# Reshaping a minibinder against a Bacillaceae GAF domain-containing protein

The target was a GAF domain-containing protein from Bacillaceae.

Target sequence: MGKADLLETVRCELGLILQDAKSKNECYDRVIQVLKAYIPHYKTILMYLTDETSFQYYKHEGNVEGMNLEAIPFGEGMLSNVAARGEISCEFEPSGQLIFIPFYHGHHLVGELLIKTTQYVDQEEICFIKYIQKILNQVPIV

Starting minibinder: SNEEEEKEKEEIIEAIIEVFKEKDPDVEIEVDPEKAKKLSIKELRRVLKIAKKYSVKQVVKLSPFLSLRNQ

Co-folded model of the target and the binder:
């Protein structure tokens, strides 16, 4: 299966989550599961959800060695900088990239999804990552 | 006492608003009293710290008990 066909398949699977899931946590869980199951070069999918002042570890799939699973106060590090800017960030690492995907309800931060990938993100994949953000922004939080 | 604690919280919230007005004198901030009640002094001091670091719009994005009053 070529990359374009793979990403289109995953877009379809992600779209069904908003339709089928019974709760916000099920939506988050299924996003993590679909990304890890379908995209071989995505080695880690890690989600933080926010409380009033910090990023709290929520859930992951894949290897989280070297990643911080403790609460991370707002104002510290890349999670805060990316979330404050509101834009997806792709940071270089020795073995690939770390993708930061903040997501919101209205004007307020809800969480941030981190993806470790072993391939450099190209334009087609940037479009796909923006779609992930769109899905997460649409998860009902009632 | 609880009265002293509530006064300190109010002082911290006022300090946050003062930082915002220094950055943008025309800004109007609404405080959600239900959400503000649930915050500790430690949490409010964290918001004050990020208010000194980030723009008003960025802080409001990170702080759900605050909103911009303009609509």
């Amino acid at each position: 299966m070529g990359k374009a066909d793979l990403l289109e398949t995953v877009r379809c699977e992600l779209g069904l989550i908003l339709q089928d899931a019974k709760s916000k946590n099920e939506c988050y869980d299924r996003v993590i599961q679909v990304l890890k199951a379908y995209i071989p070069h995505y080695k880690t999918i890690l989600m933080y959800l926010t409380d009033e002042t910090s990023f709290q570890y929520y859930k992951h799939e894949g290897n989280v060695e070297g990643m911080n699973l403790e609460a991370i106060p707002f104002g510290e590090g890349m999670l805060s900088n990316v979330a404050a800017r509101g834009e997806i960030s792709c940071e270089f690492e020795p073995s690939g990239q770390l993708i930061f995907i903040p997501f919101y309800h209205g004007h307020h931060l809800v969480g941030e999804l981190l993806i470790k990938t072993t391939q450099y993100v190209d334009q087609e994949e940037i479009c796909f990552i923006k779609y992930i953000q769109k899905i997460l922004n649409q998860v009902p939080i009632v | 006492s609880n009265e002293e604690e509530e006064k300190e919280k109010e002082e911290i919230i006022e300090a946050i608003i003062e930082v915002f007005k220094e950055k943008d004198p025309d800004v109007e901030i609404e405080v959600d009293p239900e959400k503000a009640k649930k915050l500790s002094i430690k949490e409010l001091r964290r918001v004050l710290k990020i208010a000194k670091k980030y723009s008003v719009k960025q802080v409001v994005k990170l702080s759900p008990f605050l909103s911009l009053r303009n609509q």

Every structure and every effect on binding described here was computed, not measured.

## Trial 1

With Val47→Thr and Lys61→Tyr in the binder, recognition of the target was predicted to deteriorate. The replacements added a hydroxyl to helix 3 and traded a charge for a ring in helix 4. Neither this variant nor the starting design docked convincingly, so no contacts could explain the drop.

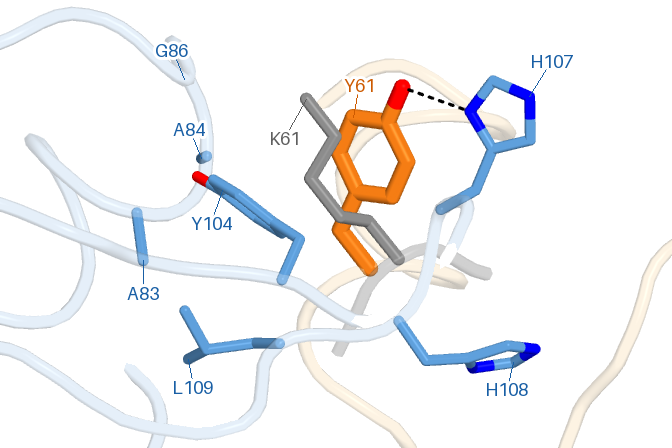
Lys61→Tyr near the target's Ala84, Tyr104 and Leu109, with the old side chain gray, the new one orange and target residues blue. Each close-up shows one of several predicted models, with close polar atoms joined by dashes; the description keeps to bonds found in a majority of the models.

## Trial 2

Arg46→Lys in helix 3 and Leu66→Ile in strand 2 left the binder's predicted hold looser than that of the running best, still the starting design. Both replacements were conservative, and the binder's placement stayed too uncertain to reveal a cause.

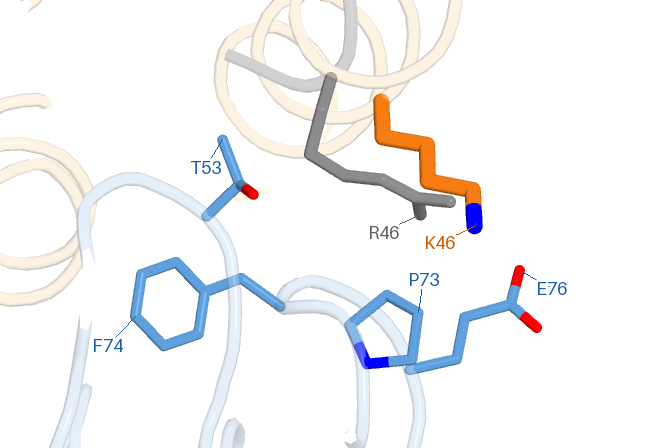
Arg46→Lys near the target's Pro73, Phe74 and Glu76.

## Trial 3

Ile50→Phe and Lys61→Arg likely made a tighter binder, which became the running best. A well-defined complex now appeared. In helix 3, Phe50 lay against the target's Gly75 and Ala84, whose small size may leave room for a flat ring.

In helix 4, Arg61 hydrogen-bonded to the backbone of the target's Ala84 and Arg85 and rested against Ala84 and Tyr104, while its own backbone bonded with that of the target's Leu109. Arginine's broad tip suits backbone carbonyls, although the gain could not be assigned to either replacement alone.

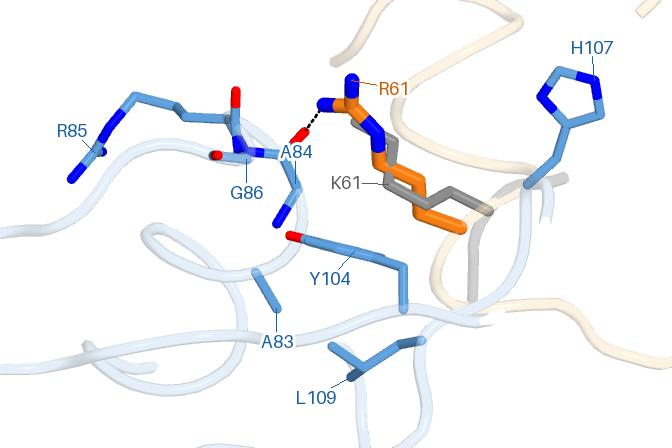
Lys61→Arg with the target's Ala84, Arg85, Tyr104 and Leu109.

## Trial 4

Given Leu39→Arg and Leu62→Ala, predicted recognition deteriorated sharply. The binder's loop residue Leu39 had leaned on the target's Thr53, and Leu62 in helix 4 had nestled among the target's Phe74, Ser80, Ala83 and Ala84. The variant had no reliable placement. Alanine probably underfilled that largely nonpolar patch, though the new charge at 39 may also have hurt.

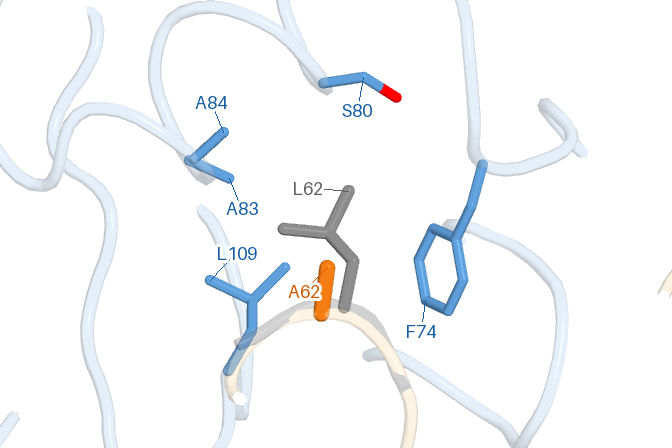
Leu62→Ala, overlaid on the earlier design's pose, with the target's Phe74, Ser80, Ala83 and Ala84.

## Trial 5

Glu4→Asp and Gln58→Ser left the modelled hold far looser, with no dependable docking. The binder's Glu4, in helix 1, had made no lasting contact, whereas Gln58 in helix 4 had touched the target's Ala84. Serine may have been too short to reach it, but aspartate, a poorer helix former than glutamate, could also have unsettled the fold.

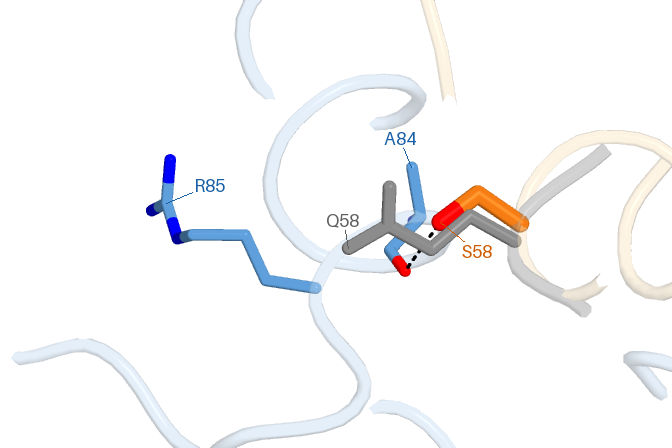
Gln58→Ser beside the target's Ala84 and Arg85.

## Trial 6

Lys38→Leu and Leu66→Lys likely made a much looser binder, and its position became uncertain. Lys38 in helix 2 had lain against the target's Glu52 and formed a salt bridge with it, which leucine cannot do. Leu66 had made a backbone hydrogen bond to the target's His108. That bond needs no particular side chain, so the lost charge pair was the more direct explanation, though untested alone.

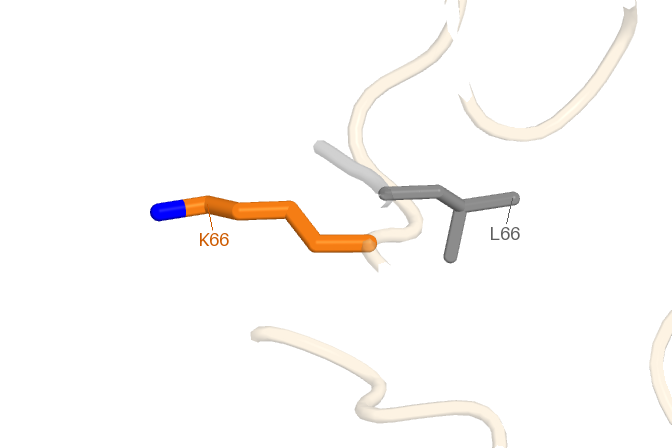
Leu66→Lys, with no target residue close enough to be drawn.

## Trial 7

With Val60→Asn and Leu62→Val, both in helix 4, recognition was expected to deteriorate greatly. Val60 had only grazed the target's His107 and His108, while Leu62 had filled the patch between the target's Phe74 and Ala84. No trustworthy complex remained to show whether the polar asparagine, the shorter valine or their combination was responsible.

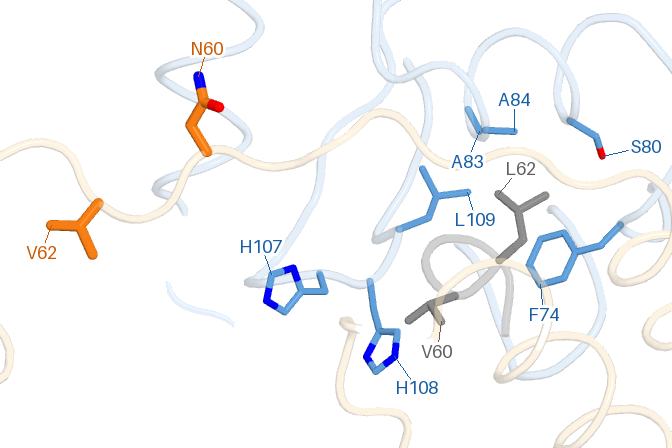
Leu62→Val and Val60→Asn, overlaid on the earlier design's pose, with the target's Phe74, Ala84, His107 and His108.

## Trial 8

Glu43→Arg and Pro64→Arg left the predicted hold looser and the docking unresolved. Glu43 in helix 3 had touched and hydrogen-bonded to the target's Thr53, and the loop residue Pro64 had sat against the target's Glu52. Arginine might seem a natural partner for that glutamate, but losing proline's rigidity or reversing the charge at 43 may have outweighed any attraction.

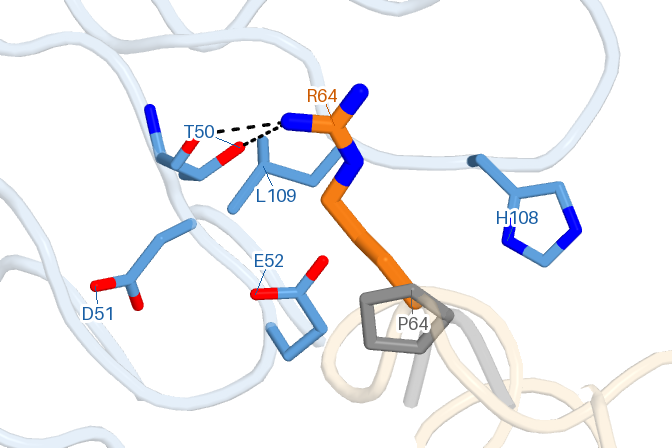
Pro64→Arg near the target's Asp51, Glu52 and His108.

## Trial 9

Leu62→Val and Ser63→Ile likely made a much tighter binder, and both were carried forward. Val62 kept the target's Phe74, Ala83 and Ala84 but no longer reached Ser80. In the adjoining loop, Ser63 had only brushed the target's His108, whereas Ile63 pressed against Phe74.

The binder's Arg46 and Pro64 also gained contact with that ring, and Arg46 reached the target's Glu76. Binder Glu43 lost its packing on Thr53, and Leu66 its bond to His108. Fuller burial of Phe74 plausibly outweighed those losses. Valine at 62 was evidently workable, suggesting that trial 7 suffered from Asn60 or from lacking Ile63.

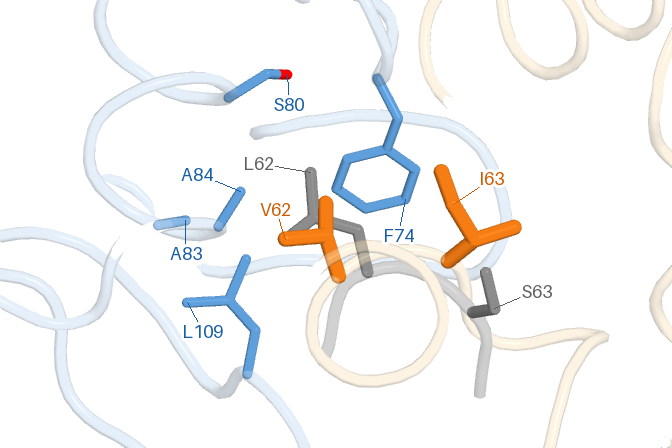
Leu62→Val and Ser63→Ile with the target's Phe74, Ala83 and Ala84.

## Trial 10

Under Phe50→Ile and Arg61→Lys, predicted recognition deteriorated steeply and the defined complex vanished. This reversed trial 3, removing the ring that by now covered the target's Gly75, Ser80 and Ala84, and the arginine that bonded to the backbone of its Ala84 and Arg85. The new contacts around Phe74 apparently could not compensate, and lysine's charge was not enough.

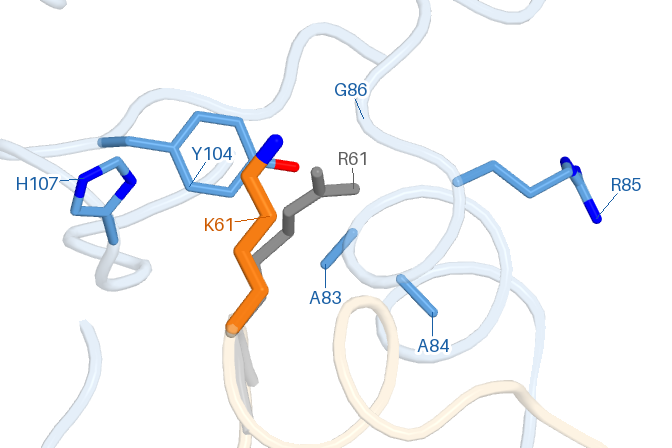
Arg61→Lys, overlaid on the earlier design's pose, with the target's Ala84, Arg85 and Tyr104.

## Trial 11

Gln58→Glu and Arg61→Ile left the computed hold far looser. Glu58 still touched the target's Ala84, and Ile61 kept the contact with Tyr104 and the backbone bond with Leu109. However, arginine's packing on Ala84 and its hydrogen bonds to Ala84 and Arg85 were gone, and the binder's Arg46 slipped off the target's Phe74 and Gly75. Isoleucine's inability to make those bonds probably mattered, though the new charge at 58 may have contributed.

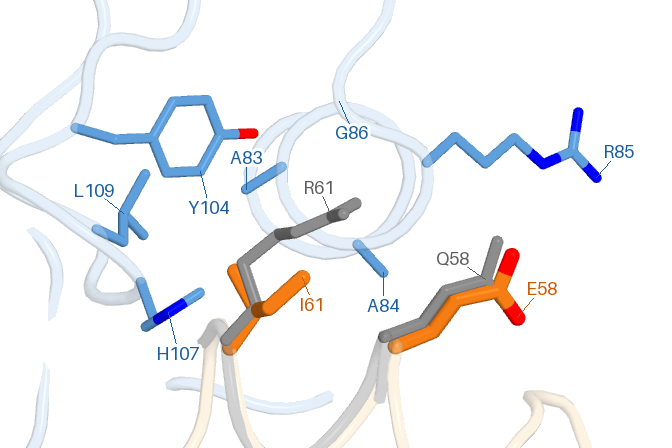
Arg61→Ile and Gln58→Glu with the target's Ala84, Arg85, Tyr104 and Leu109.

## Trial 12

Glu43→Asp and Ile63→Leu likely made a tighter binder, which took over as the running best. Glu43 had only skimmed the target's Thr53, and Asp43 made no persistent contact. Leu63 lay against the target's Phe74 as isoleucine had, while the binder's Arg46 lost touch with that ring. Leucine's shape may have fitted better, but the contacts did not explain the gain.

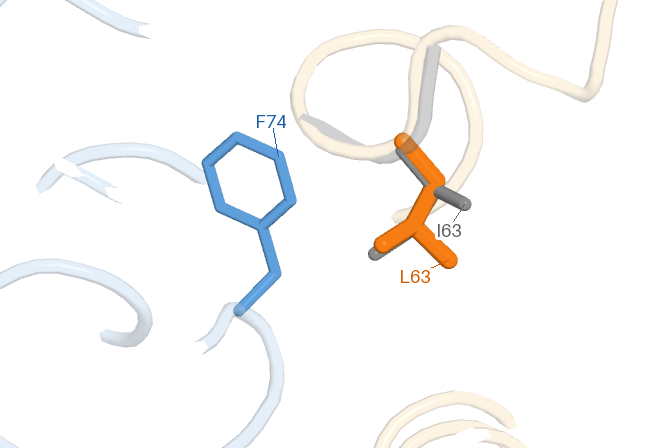
Ile63→Leu beside the target's Phe74.

## Trial 13

With Phe50→Ser and Leu66→Lys, recognition was forecast to deteriorate severely, and the binder found no settled position. Leu66 had been in only marginal contact with the target's His108, while Phe50 had spanned the target's Gly75, Ser80 and Ala84. A small polar serine probably left that surface uncovered, although Lys66 had also featured in the drop in trial 6.

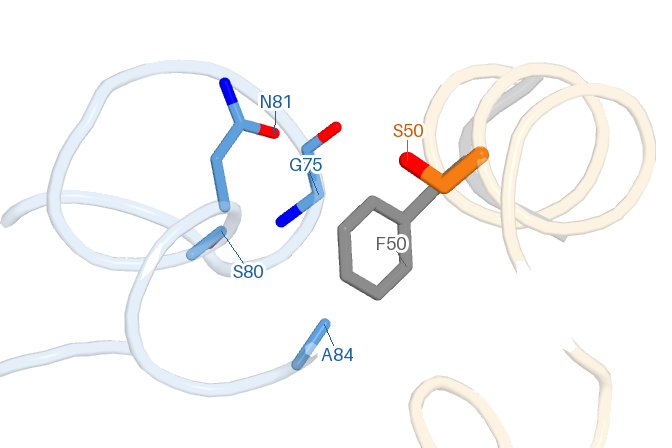
Phe50→Ser, overlaid on the earlier design's pose, with the target's Gly75, Ser80 and Ala84.

## Trial 14

Phe50→Val and Val62→Met left the predicted hold much looser, without a credible complex. Both sites stayed hydrophobic, which pointed to shape. Valine may have been too small to cover the target's Gly75, Ser80 and Ala84, and methionine too long or flexible for Val62's place against Phe74, Ala83 and Ala84.

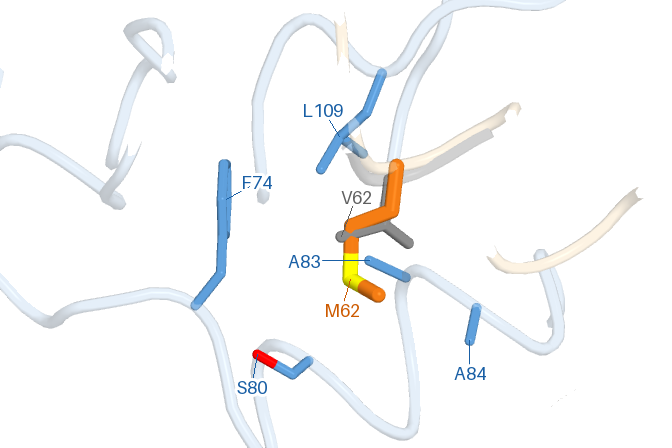
Val62→Met with the target's Phe74, Ala83 and Ala84.

## Trial 15

Tyr54→Phe and Leu63→Lys, both in binder loops, likely made a far looser binder, whose placement was no longer clear. Tyr54 had rested on the target's Asn81 and Ala84 and hydrogen-bonded to Asn81, and phenylalanine lacks the hydroxyl for such a bond. Lysine brought a charge where Leu63 had covered the target's nonpolar Phe74. Either could have caused the loss.

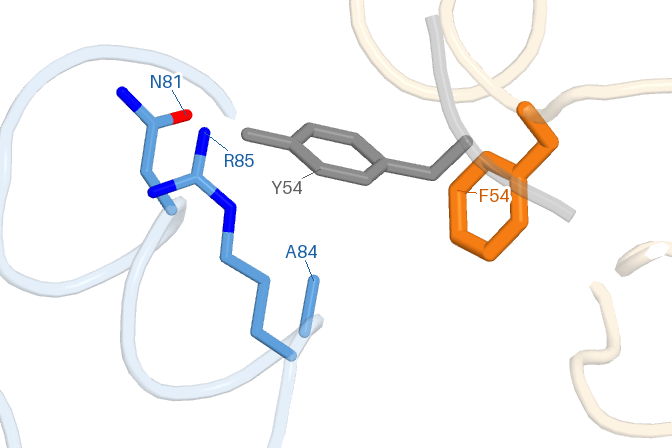
Tyr54→Phe, overlaid on the earlier design's pose, with the target's Asn81, Ala84 and Arg85.

## Trial 16

Given Lys35→Arg and Leu66→Phe, modelled recognition deteriorated greatly. In helix 2, Arg35 formed a salt bridge with the target's Glu52, which lysine had merely touched. Phe66, like leucine, only grazed the target's His108. The binder's Arg46 gained a salt bridge with the target's Glu76 but left Pro73, and Val60 gained a backbone hydrogen bond to His108. These mostly favorable-looking changes did not account for the drop.

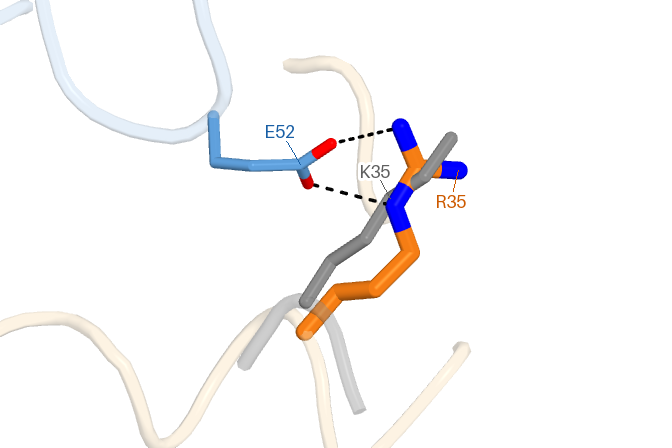
Lys35→Arg beside the target's Glu52.

## Trial 17

Phe50→Val and Arg61→Tyr left the expected hold far looser, with no reliable docking. Valine again removed the ring over the target's Gly75, Ser80 and Ala84. Tyrosine probably could not reproduce arginine's bonds to the backbone of the target's Ala84 and Arg85, though its own effect could not be separated.

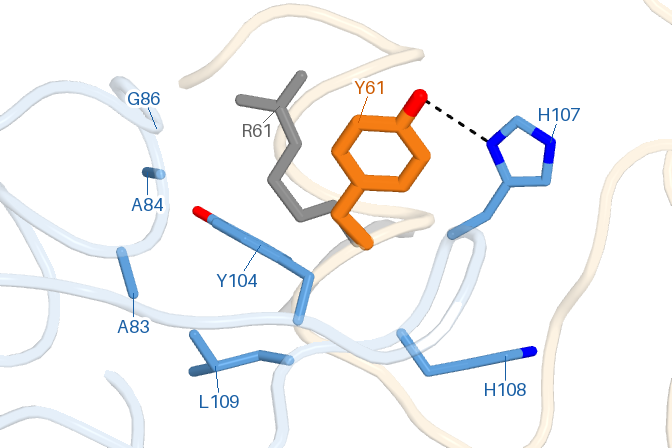
Arg61→Tyr near the target's Ala84, Tyr104 and Leu109.

## Trial 18

Arg46→Tyr and Phe50→Trp likely made a much looser binder, and no well-defined complex emerged. Arg46 had stretched along the target's Pro73, Gly75 and Glu76, one helical turn from Phe50. Tyrosine removed a positive charge near Glu76, and tryptophan may have been too bulky for the surface around Ser80 and Ala84.

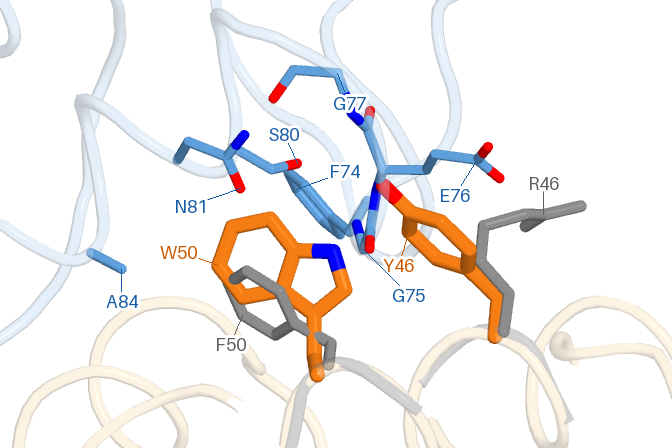
Arg46→Tyr and Phe50→Trp, overlaid on the earlier design's pose, with the target's Gly75, Glu76, Ser80 and Ala84.

## The best design

The best design came from trial 12. It differed from the start by Glu43→Asp, Ile50→Phe, Lys61→Arg, Leu62→Val and Ser63→Leu, and was predicted to bind far better, through a confidently modelled interface.

Final sequence: SNEEEEKEKEEIIEAIIEVFKEKDPDVEIEVDPEKAKKLSIKDLRRVLKFAKKYSVKQVVRVLPFLSLRNQ

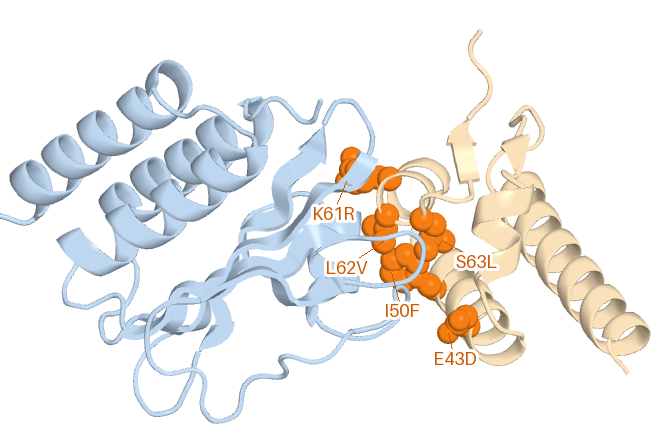
The final complex, with the target pale blue, the binder pale orange and the side chains that differ from the start as orange spheres.

## What this target wants from a binder

The predictions favored nonpolar cover over the target's Phe74, Gly75, Ser80, Ala83 and Ala84. On the binder, that meant phenylalanine at 50, valine at 62, leucine or isoleucine at 63 and proline at 64. Beside this patch they favored arginine at 61, bonding to the backbone of the target's Ala84 and Arg85, and tyrosine at 54, bonding to its Asn81.

Around the edges, the favored binder kept Lys35 and Lys38 at the target's Glu52, Leu39 on Thr53, Arg46 along Pro73, Gly75 and Glu76, and Gln58 on Ala84.

Since replacements always came in pairs, the warnings are inferences. The predictions argued against smaller or bulkier residues at binder position 50, anything tried in place of Arg61, alanine or methionine at 62, lysine at 63 and any of the replacements for Leu66. Extra salt bridges did not guarantee tighter predicted binding, and the largest step forward came with closer packing around the target's Phe74.